Mutational trials on a nanobody against a phage ABA sandwich domain-containing protein

Target sequence: MSESAIEILEEQLKALLGDSVPDQAVYNINAAMELAGMLEAEGFTFQLKDMCPKSMTETNWRATFLKEDAAFSAENPQSSVAVCMAAVEALRNGS

Starting nanobody sequence: QVQLQESGGGLVQAGGSLRLSCAASGSTSNIKLYGWYRQAPGKLRELVAAITSSGKTHYADSVKGRFTISRDNAKNTVYLQMNSLKAEDTAVYYCNAISRSGSRISDYWGQGTQVTVSS

The target was a bacterial phage ABA sandwich domain-containing protein, or possibly one domain of it. The site was mostly helical, taking in Ser4, Glu7, Ile8, Glu11, Gln12, Lys14, Ala15, Leu16 and Leu17 near the N terminus and Leu91 and Arg92 near the C terminus, along with Ser2 and Gly18 in loops. Residues are numbered sequentially along each chain, not by an antibody scheme.

All structures and binding outcomes described here were computed, and none was measured. Each trial was made on the best design so far, called the parent sequence, and compared with it. The first parent was the starting nanobody, which could not be placed on the target with confidence.

Trial 1. Lys32Tyr, in CDR1, gave a poorer predicted binder and was discarded. It exchanged a flexible, positively charged side chain for an aromatic ring. Neither version had a reliable position on the target, so no contacts could explain the difference.

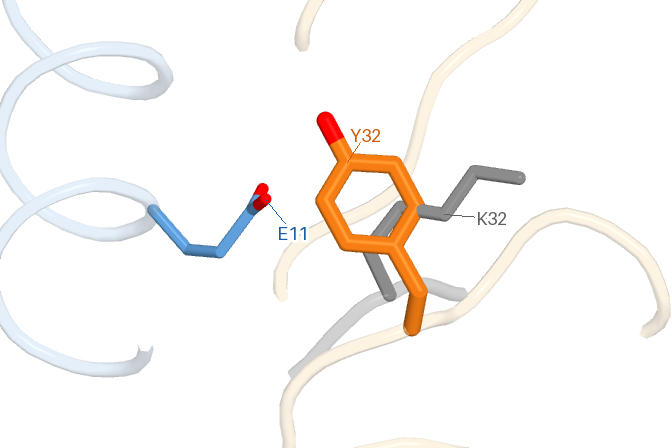
Lys32Tyr near target Glu11, with the old binder laid onto the new pose, the old side chain in gray, the new one in orange and the target residue in blue. Throughout, dashed lines are the polar contacts of just the one model drawn; the discussion ignores those that don't recur across predictions.

Trial 2. Ser54Glu, in CDR2, made a far better predicted binder, which became the parent sequence. The nanobody now took up a defined position, yet Glu54 had no consistent contact with the target. Target Lys14 lay in the vicinity, so a longer-range attraction to the new carboxylate was conceivable, but direct contacts did not account for the gain.

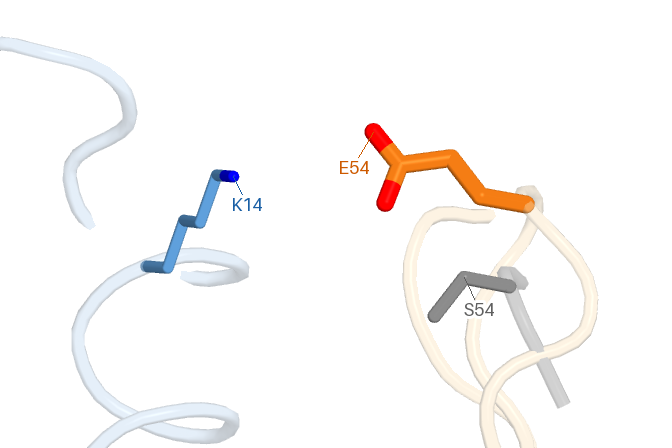
Ser54Glu shown with target Lys14.

Trial 3. With Asn30Ile, in CDR1, the nanobody was a far poorer predicted binder. Neither side chain engaged the target steadily, which left the loss unexplained by contacts. Replacing a small polar amide with a branched hydrophobic group may have altered the shape of the loop. Asn30 was retained.

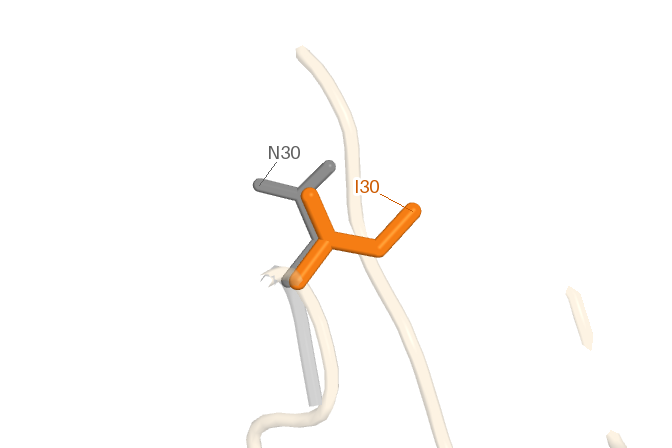
Asn30Ile, with no target residue close enough to be drawn.

Trial 4. Leu33Ile, also in CDR1, produced a far poorer predicted binder and was dropped. Leu33 had rested against target Gln12 and Ala15, whereas the variant had no dependable binding mode. The two side chains are equal in size and similarly hydrophobic, but isoleucine branches closer to the backbone. This suggested that the fit against the helix depended on shape.

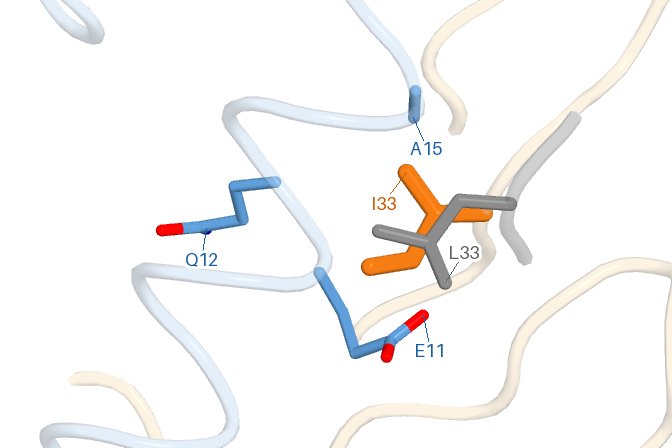
Leu33Ile beside target Glu11, Gln12 and Ala15.

Trial 5. The CDR3 mutation Ile98Tyr left a far poorer predicted binder. Ile98 had sat against target Ala15, Leu16 and Arg92, spanning the N-terminal and C-terminal parts of the site. With tyrosine, the placement of the nanobody became uncertain. A long, rigid ring with a polar tip probably did not fit a space suited to a compact aliphatic group, and Ile98 stayed.

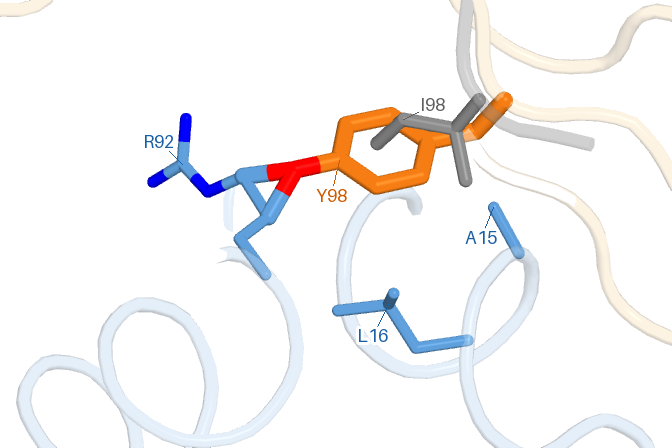
Ile98Tyr with target Ala15, Leu16 and Arg92.

Trial 6. Thr57Pro/Ser106Gly, in CDR2 and CDR3 respectively, yielded a better predicted binder, and both mutations joined Glu54 in the parent sequence. Neither position held a lasting target contact before or after. Elsewhere in the nanobody, however, Leu33 gained packing against target Glu11, and His58 gained a hydrogen bond to it. Proline restricts a backbone and glycine frees it, so the pair may have adjusted how the loops presented their other side chains. Their separate contributions were unknown.

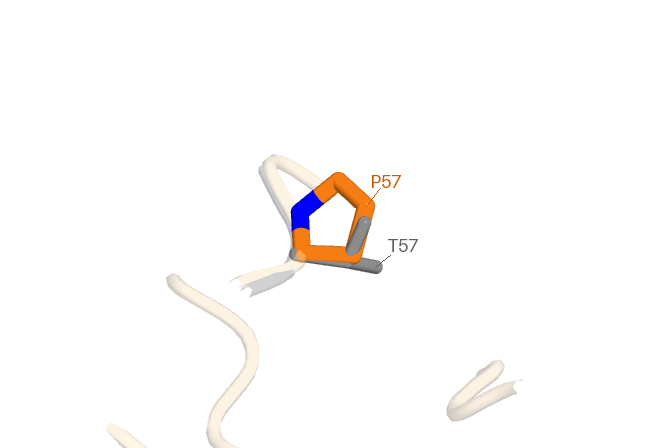
Thr57Pro, with no target residue near enough to appear.

Trial 7. Ile98Gly/Ile105Leu, both in CDR3, resulted in a far poorer predicted binder and was not kept. In the parent, Ile98 had touched target Ala15, Leu16 and Arg92, and Ile105 had also leaned on Leu16. The variant could not be positioned reliably. Removing the side chain at 98 plausibly left a gap in the hydrophobic contact, although this trial alone could not separate the mutations.

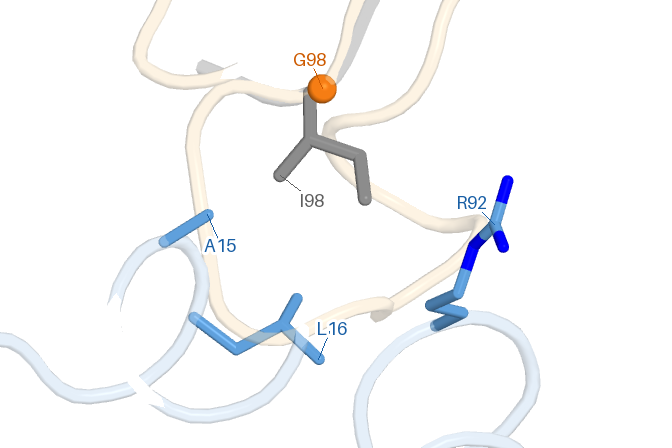
Ile98Gly near target Ala15, Leu16 and Arg92, with the variant laid onto the earlier design's pose.

Trial 8. Arg100His, in CDR3, was a poorer predicted binder than the parent sequence. Arg100 had hydrogen-bonded to the backbone of target Ala15 while lying against Leu16 and Leu17. Histidine kept only the contact with Leu17. Its shorter side chain apparently could not combine packing with a reach to the backbone, and arginine was retained.

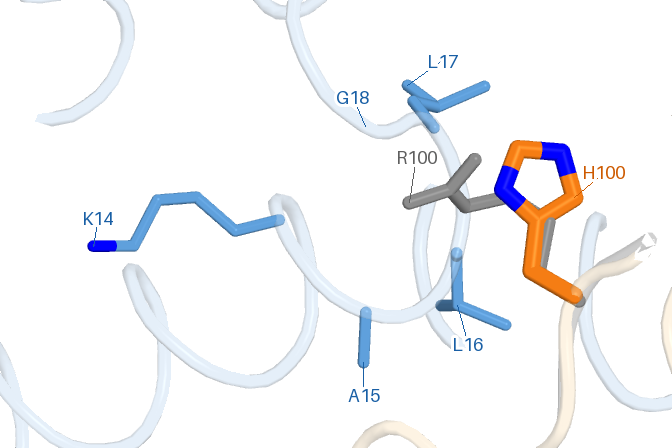
Arg100His alongside the target stretch from Lys14 to Gly18.

Trial 9. Asp107Thr, in CDR3, gave a far poorer predicted binder and was set aside. Asp107 had packed against target Arg92 and formed a salt bridge with it. Threonine still touched Arg92, but hydrogen-bonded to its backbone instead, and the hydrogen bond from nanobody Asn96 to Arg92 also disappeared. The likely cost was disruption of the polar network around the arginine side chain.

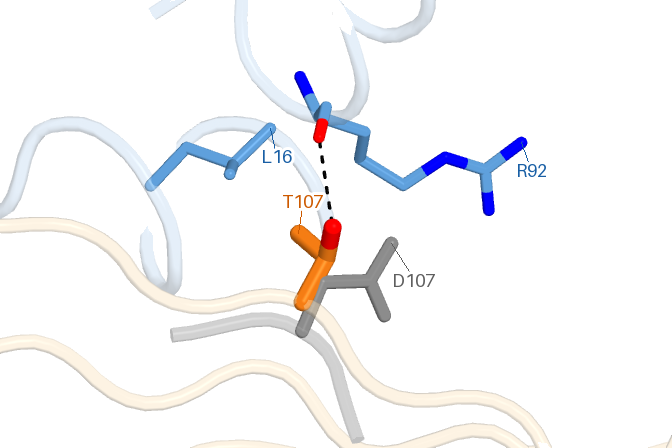
Asp107Thr with target Leu16 and Arg92.

Trial 10. Arg100Leu made the nanobody a poorer predicted binder, so the parent sequence stood. Leucine preserved the packing against target Leu16 and Leu17 but could not hydrogen-bond to the Ala15 backbone. Nanobody Ile105 also picked up target Leu91, while His58 lost its hydrogen bond to target Glu11. Both histidine and leucine at 100 lacked the backbone bond, which suggested that arginine contributed more than nonpolar surface.

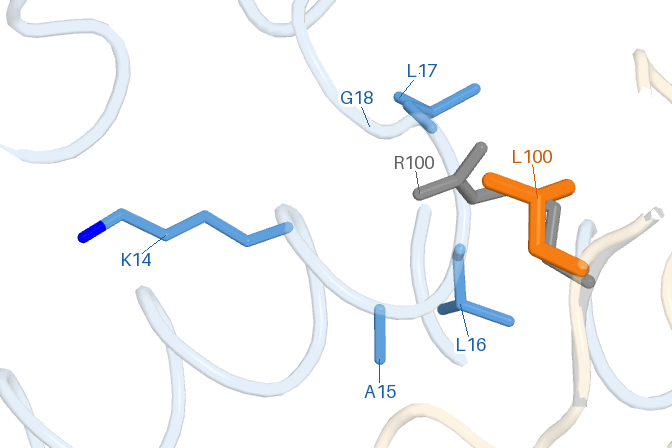
Arg100Leu shown with target Lys14, Ala15, Leu16, Leu17 and Gly18.

Trial 11. Ile98Arg led to a far poorer predicted binder and was rejected. The nanobody was modelled in a different pose, where Arg98 formed a salt bridge with target Asp50 and hydrogen bonds to the backbone of target Ser55 and Glu58. A long cation was probably unwelcome in isoleucine's place beside target Ala15, Leu16 and the positively charged Arg92. New polar contacts on another surface did not compensate.

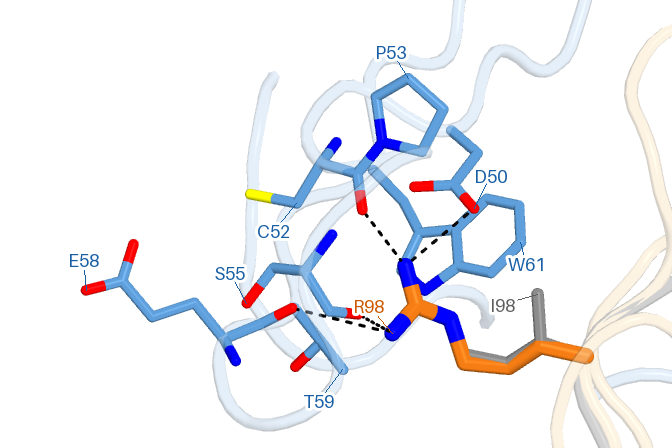
Ile98Arg among target residues including Asp50, Ser55 and Glu58, with the old binder laid onto the new pose.

Trial 12. The CDR3 pair Asn96Phe/Asp107Tyr produced a far poorer predicted binder, and neither mutation was kept. Both original residues had held target Arg92, Asn96 by a hydrogen bond and Asp107 by packing and a salt bridge. With aromatic rings in their places, no convincing pose emerged. Crowding and the loss of polar partners were both plausible causes, and neither mutation could be singled out.

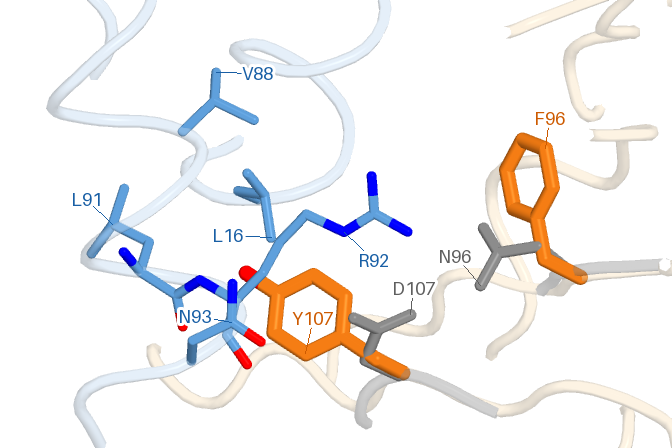
Asn96Phe/Asp107Tyr near target Leu16, Val88, Leu91, Arg92 and Asn93, with the variant laid onto the earlier design's pose.

Trial 13. Ile105Leu on its own gave a roughly equivalent predicted binder, and the parent sequence kept Ile105. Leucine lay against target Leu16 as isoleucine had. Nanobody Arg100 lost its packing against Leu16 but gained a hydrogen bond to the backbone of target Lys14. The tolerance for this swap pointed to Ile98Gly as the main source of the loss in trial 7.

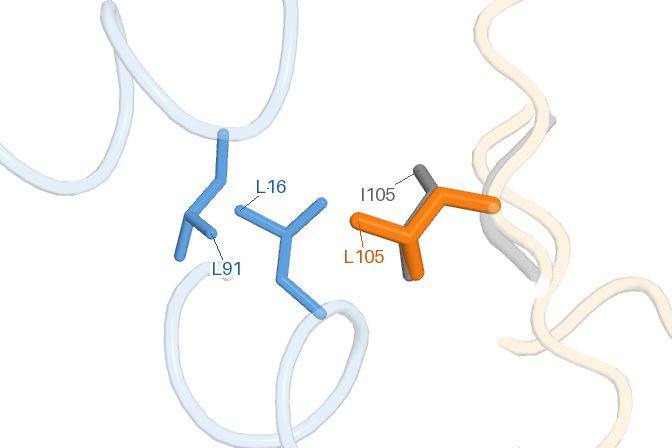
Ile105Leu beside target Leu16 and Leu91.

Trial 14. With Asp107Asn, predicted binding was about unchanged, and the mutation was not carried forward. Asparagine gave up the salt bridge but still packed against target Arg92, and it hydrogen-bonded to that residue's side chain and backbone as well as to target Asn93. Nanobody Ile98 lost its contact with Arg92. A negative charge at 107 therefore seemed dispensable when a group of similar shape supplied hydrogen bonds.

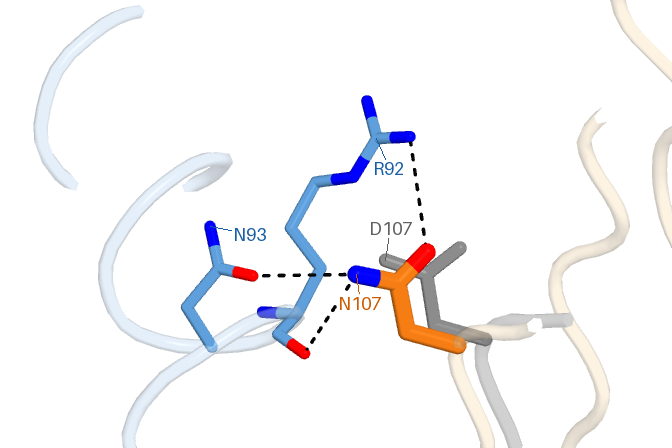
Asp107Asn with target Arg92 and Asn93.

Trial 15. Asp107Phe was a far poorer predicted binder and was discarded. Where aspartate had paired with target Arg92, phenylalanine offered bulk and no hydrogen-bonding group, and the complex was no longer well defined. Aromatic rings can stack on arginine, but this position appeared to need a small polar partner.

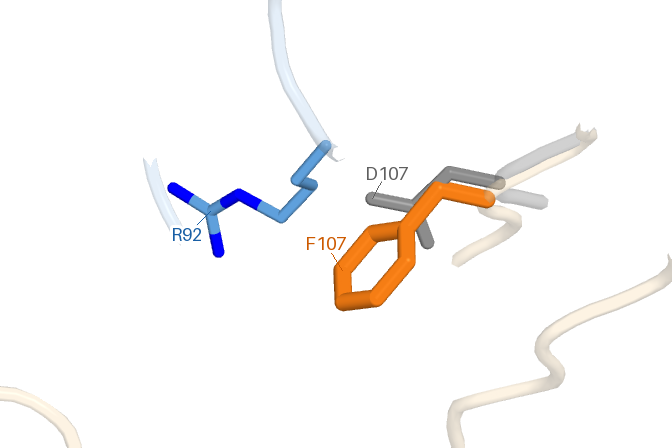
Asp107Phe next to target Arg92.

Trial 16. Asp107Lys yielded a far poorer predicted binder, leaving the parent sequence as it was. The salt-bridge partner of target Arg92 became a longer side chain of the same charge as the arginine, and the nanobody had no trustworthy placement. Since neutral asparagine had been tolerated, repulsion or excess length was a likelier cause than simply losing the acid.

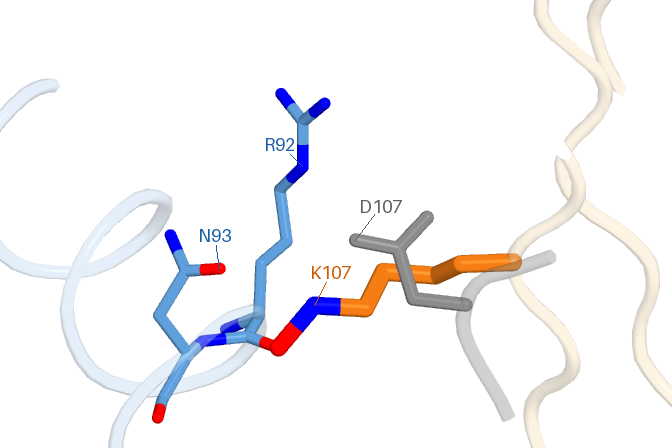
Asp107Lys shown with target Arg92 and Asn93.

Trial 17. His58Leu, in CDR2, made a better predicted binder and was taken into the parent sequence. His58 had contacted target Ile8 and Glu11, with a hydrogen bond to the latter. Leu58 instead lay against Glu7 and Glu11, and nanobody Lys56 gained packing and a salt bridge with target Glu7. In exchange, nanobody Leu33 lost contact with target Glu11, Tyr37 lost a hydrogen bond to target Gln12, and Ile98 no longer touched target Ala15. Leucine may have fitted the carbon portions of the glutamates while letting Lys56 engage their charges, a trade that apparently outweighed those losses.

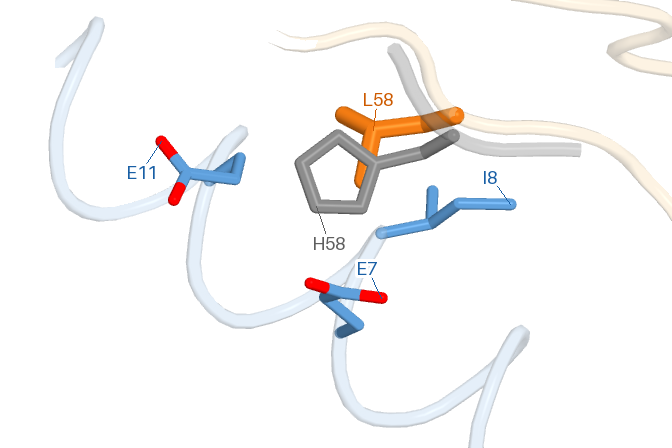
His58Leu beside target Glu7, Ile8 and Glu11.

The best design overall came from trial 17 and carried Ser54Glu/Thr57Pro/His58Leu/Ser106Gly. It was a far better predicted binder than the starting nanobody, and its interface was modelled with confidence.

Final sequence: QVQLQESGGGLVQAGGSLRLSCAASGSTSNIKLYGWYRQAPGKLRELVAAITSEGKPLYADSVKGRFTISRDNAKNTVYLQMNSLKAEDTAVYYCNAISRSGSRIGDYWGQGTQVTVSS

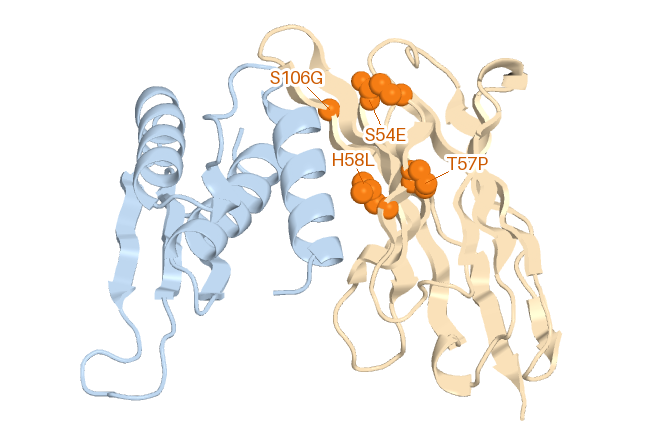
The whole final complex, with the target in pale blue, the binder in pale orange and the side chains that differ from the start as orange spheres.

The predictions favored a binder that covered the target's hydrophobic Ala15, Leu16 and Leu17 with closely fitting side chains. In the final model, nanobody Lys32 and Leu33 met Ala15, with Leu33 also on target Gln12, while Ile98 and Ile105 met Leu16. Position 105 accepted leucine as well as isoleucine, but position 33 preferred leucine and position 98 tolerated none of the replacements tried. Arginine was favored at 100, where it both packed against Leu16 and Leu17 and reached the Ala15 backbone.

Around that patch, the models favored polar partners for the target's charges. Target Arg92 was held by nanobody Tyr37, Asn96 and Asp107, with Ile98 alongside, and either aspartate or asparagine suited 107. Target Glu7 and Glu11 were matched by a cation at nanobody position 56 and an aliphatic side chain at 58, with Thr52 also against Glu11. The nanobody framework extended the interface, placing Leu47 on target Ile8 and hydrogen-bonding through Asp61 to target Ser2 and Ser4 and through Lys64 to Ser4, although no trial tested those residues.

The predictions argued against tyrosine, arginine and probably glycine at 98, against histidine or leucine at 100, and against threonine, an aromatic ring or a positive charge at 107. They also favored keeping Asn30, Glu54 and the Pro57/Gly106 pair, which influenced predicted binding without any steady contact with the target.